The target was a quercetin dioxygenase-like cupin family protein, or possibly one domain of it, with this sequence: MKKMTLIALLGALCFAVTGNAQDAIFPKGQKGPDEFFTGNAYPYGLVQADSIYTTLAGNVYFEAGARSHWHSHPAGQLLIVIDGTGYHQIEGQPKEIITKGDVVKCPPNTKHWHGASKDEGMSHIYVIPNTEKGIVEWMEPVSDAQYNN

The starting design was a 92-residue minibinder: MLRTVVAQLIPEGEELILKLEVTEGKKITYLEFVADISRSDFESKDDNEAVKAAIEAVKAGLEEAGYKNVKLKPLVFSGAPGGVAVLFLEIL

This is the structural model for those sequences.
Amino acid sequence: MKKMTLIALLGALCFAVTGNAQDAIFPKGQKGPDEFFTGNAYPYGLVQADSIYTTLAGNVYFEAGARSHWHSHPAGQLLIVIDGTGYHQIEGQPKEIITKGDVVKCPPNTKHWHGASKDEGMSHIYVIPNTEKGIVEWMEPVSDAQYNN
Amino acid sequence: MLRTVVAQLIPEGEELILKLEVTEGKKITYLEFVADISRSDFESKDDNEAVKAAIEAVKAGLEEAGYKNVKLKPLVFSGAPGGVAVLFLEIL
């Protein structure tokens, strides 16, 4: 009876080891600085811009409630939501809910922010094209009042 | 003219290797240094102090390469595989 129980437990452990789930598509990476983010956000670089590929791309994982500061991109920005639920807002427009599979196009020189919803984390890929035109202009934090509006 | 640098701060044993790719129009300059800050000192910093230390390492590397009066505007800070810190900065 004890030997059969131990064999069953070892069998379960073997399945647990062999059944390891793949982590998120990208490692979480390092926490982003407070100069760019409110709350816990984790940018992870994928494509470094250069003279041939004038495109900057990466993943950002936002914990629930975390978000970028207000910012703009001289050449615009694309967001591709790969997991969870988030928000996107262009200054002067209503906040939009963005979910897995959504693609956001933020026009050049347009003040916006993005981040996770209050109840669920969110991951998105960002793409900044034509980096020779400029990368980003960081602005003020998104206040709790703005975030919750 | 926009001048930018992509910087990687790469752990190698007890050292941090600083790799810079400087873009000035069509000119690309590749630079590599051992950063003055040790890996353990860098990794012991809180997140905000780590960003400041990384920016200072990039500034020091550019100055060693002959750039004068270096002022840097940070644009992107991210992690990467192998515990690498990646920075994208504008050279003012």

The site on the target was made mostly of loops, running from Gly29 to Phe36, Gln48 to Ser51 and Gly134 to Val136. Strands contributed Pro43, Tyr44, Gly45, Leu56, Tyr126 and Trp138, and a helical segment added Glu132 and Lys133. All structures and binding effects described here came from computation, and none was measured. Each mutant was made from the best design so far and compared with it.

## Mutant 1: K73Y + L75Y

Tyrosines replaced Lys73 and Leu75 on the binder's fourth strand. The starting design could not be placed reliably on the target, so neither residue had known contacts. The pair was predicted to be deleterious and was dropped. The mutant's placement was also uncertain, leaving no structural explanation.

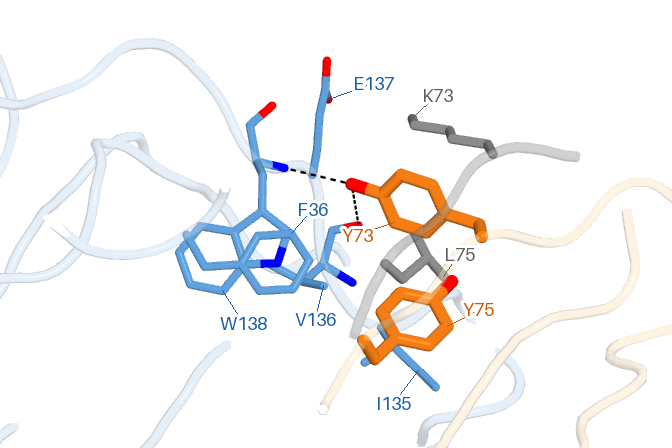
K73Y + L75Y near target Phe36 and Ile135 to Trp138, with old side chains in gray, new ones in orange and target residues in blue. Here and below, any dashes link polar atoms that lie close in one sampled model; a bond that most other predictions lack is treated as absent in the text.

## Mutant 2: I28Y + P74E

Ile28 on the binder's third strand became tyrosine, and Pro74 on the fourth became glutamate. Neither original residue had a defined partner. Predicted affinity was lower than for the start. No dependable binding mode emerged, and the two swaps' effects could not be separated.

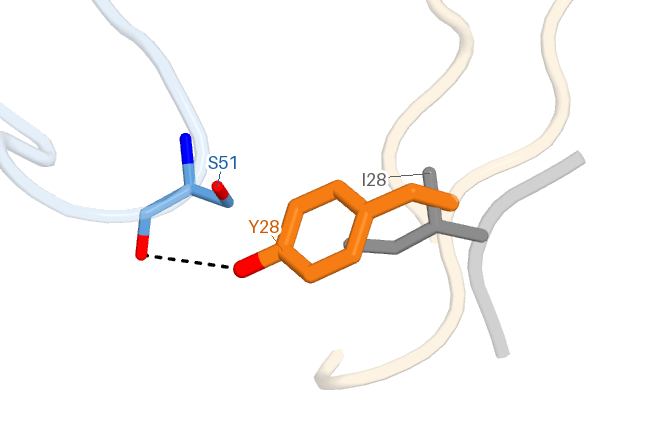
The I28Y swap, shown with target Ser51.

## Mutant 3: N48L + K73R

These swaps put a hydrophobic leucine in place of Asn48 on the binder's second helix and exchanged Lys73 for another positive residue, again with no starting contacts to go on. The mutant was a poorer predicted binder. Its position on the target remained unresolved, as did the cause.

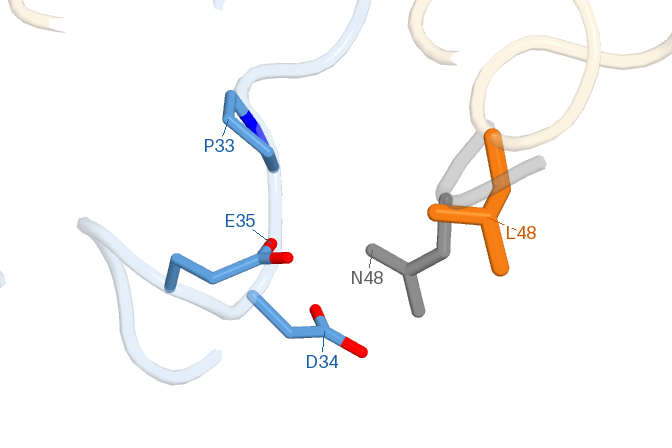
The N48L swap, shown with target Pro33, Asp34 and Glu35.

## Mutant 4: V6L + G79Y

Val6 on the binder's first strand grew to leucine, and Gly79 on the fourth gained an aromatic side chain. What either had touched was unknown. Together the swaps were predicted to destabilize the complex. There was no trustworthy geometry to interpret, and the start remained the best design so far.

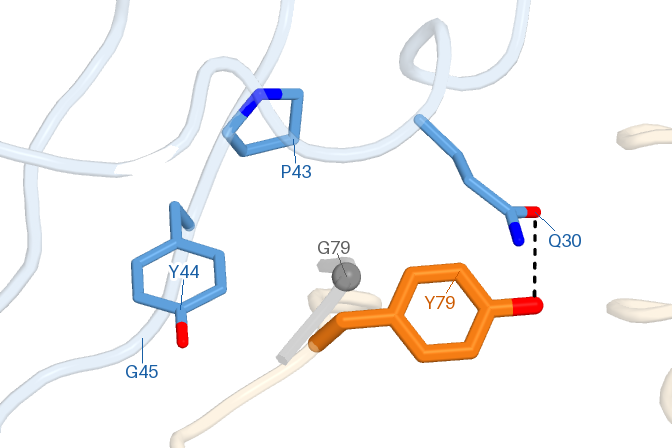
The G79Y swap, shown with target Gln30, Pro43, Tyr44 and Gly45.

## Mutant 5: A50M + S78E

Two small binder residues without assigned contacts were lengthened: Ala50 on the second helix to methionine, and Ser78 on the fourth strand to glutamate. The combination was predicted to be beneficial, and both swaps were carried forward.

The binder now took up a well-defined position. Its Glu78 lay against target Pro43, Tyr44, Gly45 and Tyr126, hydrogen bonding to Tyr126 and to the Gly45 backbone, while its Met50 only grazed target Gln30. Glutamate may have reached hydrogen bond donors too distant for serine, although neither swap was tested alone.

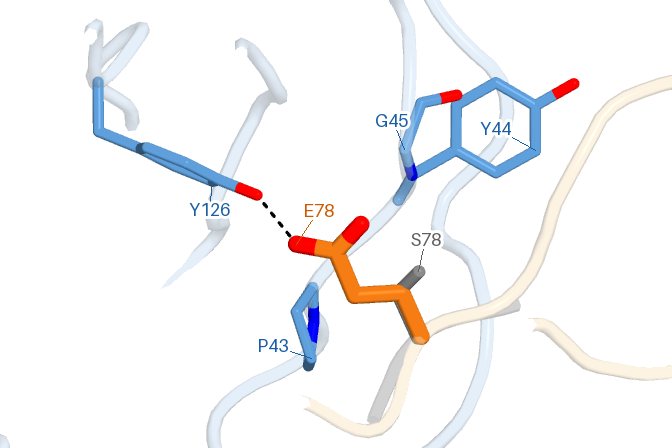
The S78E swap, shown with target Pro43, Tyr44, Gly45 and Tyr126.

## Mutant 6: K73H + P74V

On the binder's fourth strand, histidine replaced Lys73, which had formed a salt bridge with target Glu137. Valine replaced the adjacent Pro74, which had lightly contacted target Phe36 and Trp138. Predicted affinity was much lower, and the swaps were discarded.

The mutant could no longer be placed with confidence. Histidine is shorter than lysine and mostly uncharged, so it would be a weak partner for glutamate, and removing proline may have loosened the backbone. Either could have contributed.

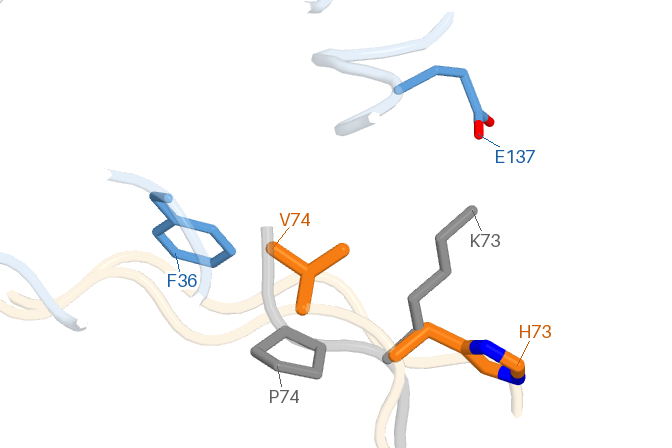
K73H + P74V laid onto the earlier design's pose, with target Phe36 and Glu137.

## Mutant 7: P74F + V76L

Binder Pro74 became phenylalanine and Val76, on the same strand, became leucine. The proline had brushed target Phe36 and Trp138, and the valine had been just within reach of target Phe36, Leu56, Tyr126 and Ile135. This mutant was a far poorer predicted binder and was not kept.

The defined binding mode disappeared. Light contact with a hydrophobic patch can suggest room to fill, but these larger side chains may instead have crowded it. Loss of the proline was another possible cause.

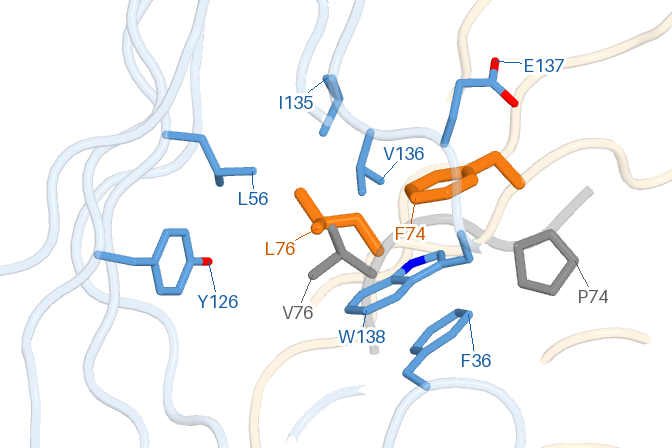
P74F + V76L laid onto the earlier design's pose, with target Phe36, Leu56, Tyr126 and Ile135 to Trp138.

## Mutant 8: V76Y

Binder Val76, at the fringe of target Phe36, Leu56, Tyr126 and Ile135, was changed on its own to tyrosine. The swap was predicted to be deleterious, so valine stayed.

No reliable contacts could be assigned to the tyrosine. Taken with the leucine mutant, the result suggested that this position suited a compact, beta-branched residue, a type that also favors strand structure.

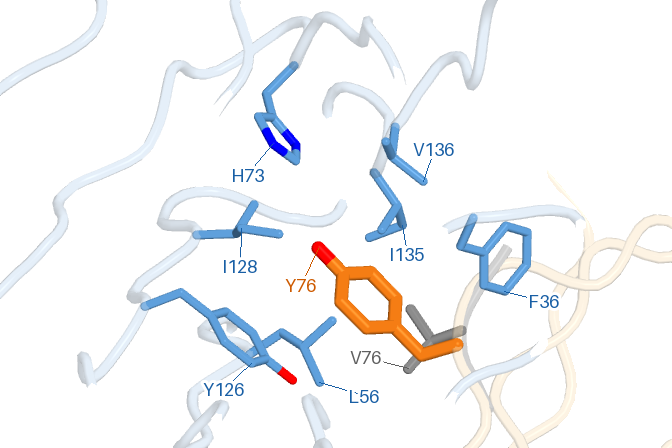
The V76Y swap among target residues including Phe36, Leu56, Tyr126 and Ile135.

## Mutant 9: M50Q

Met50 on the binder's second helix, in marginal contact with target Gln30, became glutamine, which is similar in length but polar. The change was predicted to be neutral, and methionine was retained.

Binder Gln50 formed a hydrogen bond to target Gln30, while binder Glu78 lost its bond to the target Gly45 backbone. The gain and loss may have offset each other, or the new bond may have offered little over bonding to water.

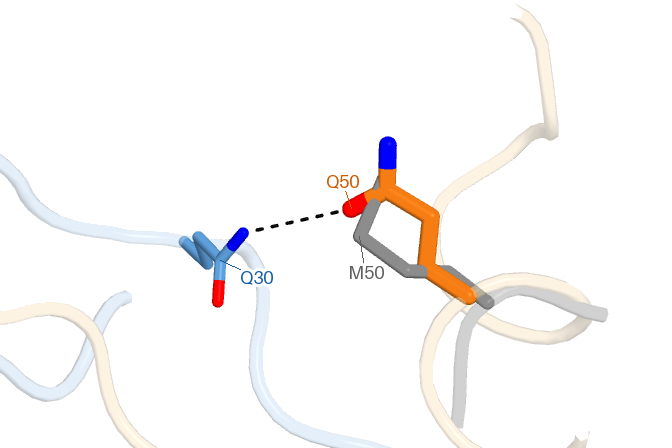
The M50Q swap, shown with target Gln30.

## Mutant 10: D47T

Asp47 on the binder's second helix had rested against target Lys31 and was swapped for threonine. Predicted affinity was much higher, making this the best design so far.

The binder shifted on the target. Its Thr47 hydrogen bonded to target Gln30 and the Lys31 backbone, and fitted against target Lys31, Gly32 and Pro33. Next door, binder Asn48 gained contact with target Asp34 and a bond to its backbone. In exchange, binder Glu78 lost its bond to the target Gly45 backbone, and binder Phe88 lost its packing against target Ile135.

Threonine offers a hydroxyl for bonding and a methyl for packing, which probably suited this loop. Removing a negative charge may also have eased the approach to the target's acidic Asp34 and Glu35.

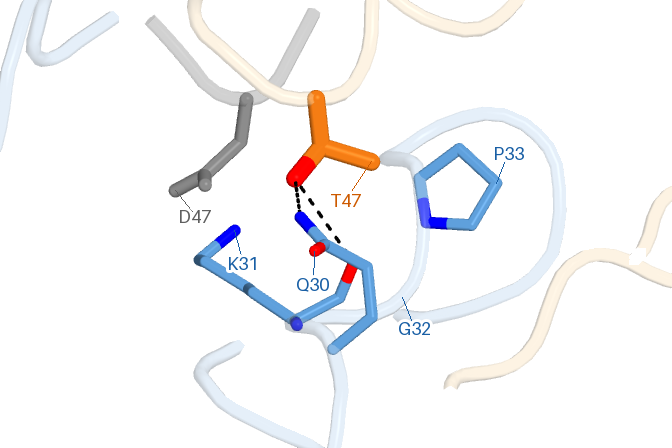
The D47T swap, shown with target Gln30, Lys31, Gly32 and Pro33.

## Mutant 11: V86L

Leucine replaced Val86, which sat on the binder's fifth strand against target Gln48. The swap was predicted to destabilize the complex and was left behind.

Leucine kept that contact, but others rearranged. Binder Glu78 regained its bond to the target Gly45 backbone and packed against target Tyr126, and binder Phe88 returned to target Ile135. Binder Thr47, however, lost its hydrogen bond to target Gln30. The longer side chain may have favored the strand contacts at the helix's expense.

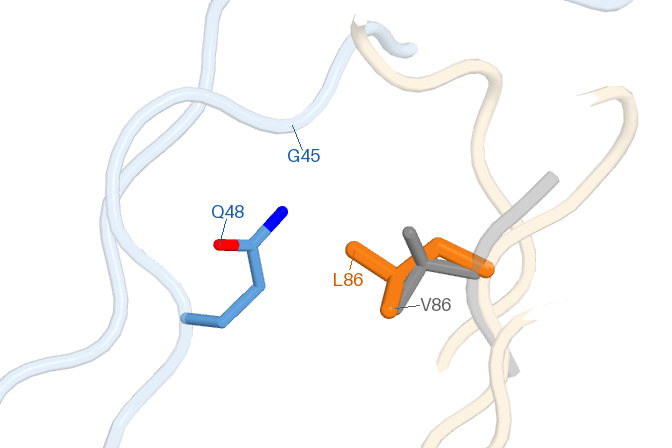
V86L with the old binder laid onto the new pose, beside target Gly45 and Gln48.

## Mutant 12: N48D + L75E

Two binder residues became acidic. Asn48 on the second helix had hydrogen bonded to both the side chain and backbone of target Asp34. Leu75 on the fourth strand had packed against target Ile135 and Val136, with a backbone hydrogen bond to target Trp138. The pair was predicted to be strongly deleterious, and neither swap was kept.

Both backbone bonds survived, but binder Asp48 put a negative charge beside target Asp34, and binder Glu75 no longer packed against target Ile135. Binder Thr47 lost its bond to target Gln30, and packing against target Phe36 and Gln48 also diminished. Charge repulsion and a carboxylate on a hydrophobic surface were both plausible causes.

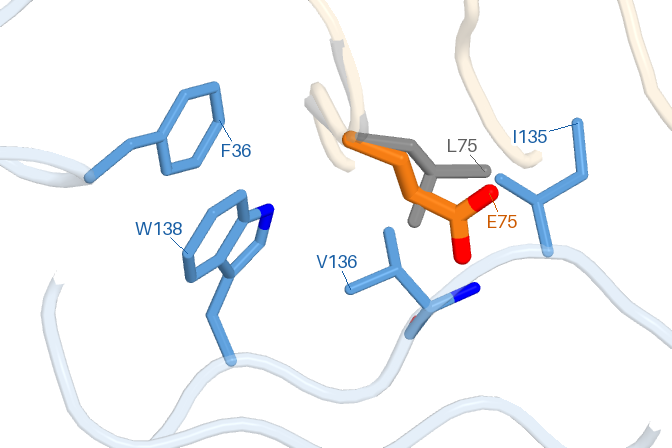
The L75E swap, shown with target Phe36, Ile135, Val136 and Trp138.

## Mutant 13: V6K + G79Q

Val6 on the binder's first strand, which had only skimmed target Gln48, became lysine. Gly79 on the fourth strand, whose backbone had bonded to those of target Pro43 and Gly45, became glutamine. The mutant was a better predicted binder and took over as the best design so far.

The binder shifted again, and its Lys6 hydrogen bonded to the backbone of target Ala49. Binder Gln79 kept the bond to target Gly45, though not to Pro43, and lay against target Gly29 and Tyr44. Binder Met50 settled onto target Gln30, and binder Phe88 onto target Ala49 and Ile135, while binder Phe77 and Glu78 lost packing against target Gln30 and Tyr44, respectively. The greater reach of the new side chains probably helped, but the credit could not be divided.

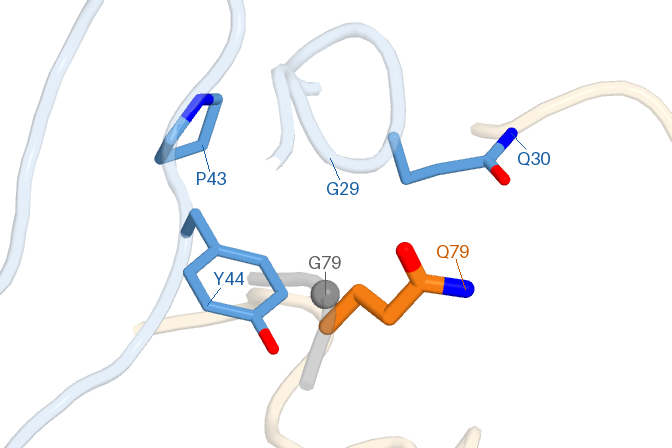
The G79Q swap, shown with target Gly29, Gln30, Pro43 and Tyr44.

## Mutant 14: E21D + Q79I

Glu21 on the binder's second strand, in faint contact with target Ala49, Asp50 and Ser51, was shortened to aspartate. Binder Gln79, against target Gly29 and Tyr44, became isoleucine. Predicted affinity was about the same, and the swaps were not adopted.

Binder Asp21 made no lasting contact. Binder Ile79 leaned on target Gln30 and preserved the backbone bond to target Gly45, which binder Ala80 now also touched. Unless the swaps cancelled out, position 79 appeared able to do without glutamine's amide.

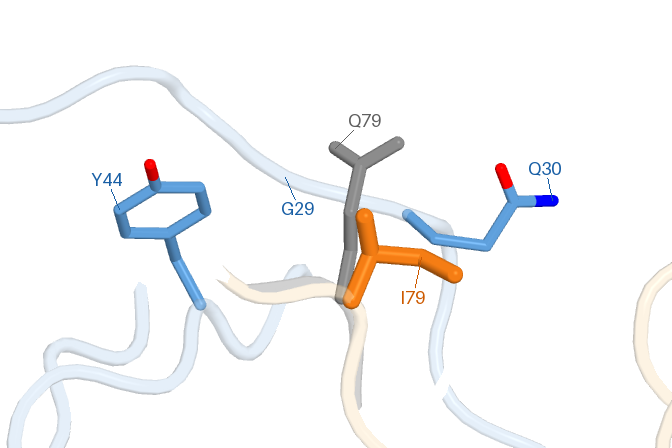
The Q79I swap, shown with target Gly29, Gln30 and Tyr44.

## Mutant 15: Q8S

Gln8 on the binder's first strand had no persistent contact with the target and was trimmed to serine. This was predicted to be neutral, and glutamine stayed. Serine did not engage the target either, consistent with a position outside the interface.

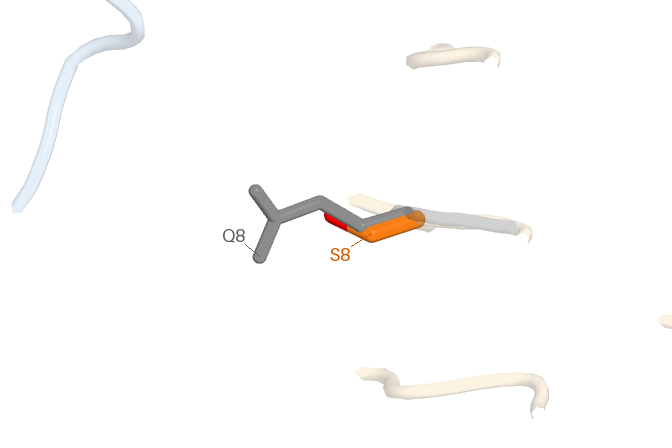
The Q8S swap, with no target residue close enough to be drawn.

## Mutant 16: N48H

Histidine replaced Asn48 on the binder's second helix, where the amide had bonded to the side chain and backbone of target Asp34. Predicted affinity was lower, so asparagine was retained.

Binder His48 made neither bond and merely brushed target Glu35. Binder Thr47 lost its packing against target Lys31 and Gly32, as did binder Pro74 against target Phe36. The bulkier ring probably could not reproduce asparagine's bonding geometry and unsettled the surrounding fit.

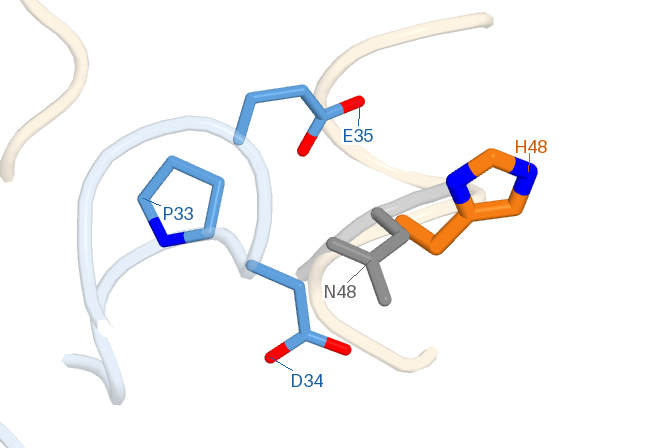
The N48H swap, shown with target Pro33, Asp34 and Glu35.

## Mutant 17: M50E + F77Q

Met50 on the binder's second helix, resting on target Gln30, became glutamate. Phe77 on its fourth strand, resting on target Pro33, became glutamine. The pair was predicted to destabilize the complex and was set aside.

Binder Gln77 still contacted target Pro33, but binder Glu50 scarcely reached target Gln30. Binder Thr47 lost its bond to that same glutamine, and binder Gln79 lost its packing against target Tyr44. Aromatic rings pair well with proline, so glutamine may have been a weaker substitute, although the added charge could equally have been responsible.

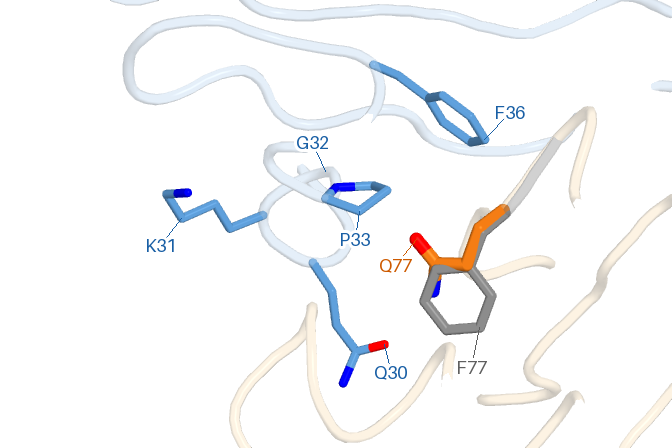
The F77Q swap, shown with target Gln30 to Pro33 and Phe36.

## The final design and what the target favored

The best design overall was mutant 13, carrying V6K + D47T + A50M + S78E + G79Q. It was a far better predicted binder than the start and had a confidently modelled interface.

Final sequence: MLRTVKAQLIPEGEELILKLEVTEGKKITYLEFVADISRSDFESKDTNEMVKAAIEAVKAGLEEAGYKNVKLKPLVFEQAPGGVAVLFLEIL

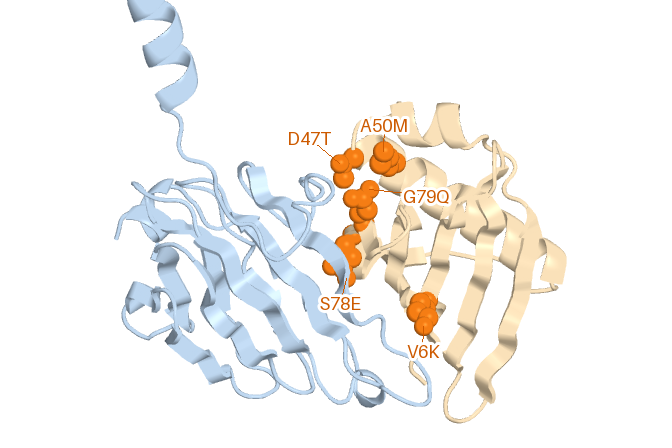
The whole final complex, with the target in pale blue, the binder in pale orange and side chains that differ from the start as orange spheres.

Against the target loop from Gln30 to Asp34, the predictions favored small, uncharged polar residues at binder positions 47 and 48. Thr47 gave the clearest predicted gain from a single swap, and Asn48 bonded to target Asp34 in a way that neither aspartate nor histidine matched. Binder Val51 and Phe77 supplied hydrophobic contact with target Pro33, while either methionine or glutamine served at binder position 50.

Along the binder's fourth strand, the favored arrangement put Pro74 against target Phe36, hydrophobic Leu75 against target Ile135 and Val136, and a compact valine at position 76. Binder Glu78 bonded to target Tyr126, the backbone of binder position 79 paired with target Gly45, and binder Pro81 lay against target Tyr44. Around target Gln48 and Ala49, binder Val86 and Phe88 provided packing and binder Lys6 a hydrogen bond. The support for Lys6, Met50, Glu78 and Gln79 came from paired swaps.

The predictions disfavored the bulkier residues tried at binder positions 48, 76 and 86. With less certainty, because the swaps came in pairs, they also argued against replacing binder Lys73, Pro74 or Phe77 and against acidic residues at positions 48, 50 and 75. Every mutant that lost the hydrogen bond between binder Thr47 and target Gln30 was a poorer predicted binder, even when it gained contacts elsewhere.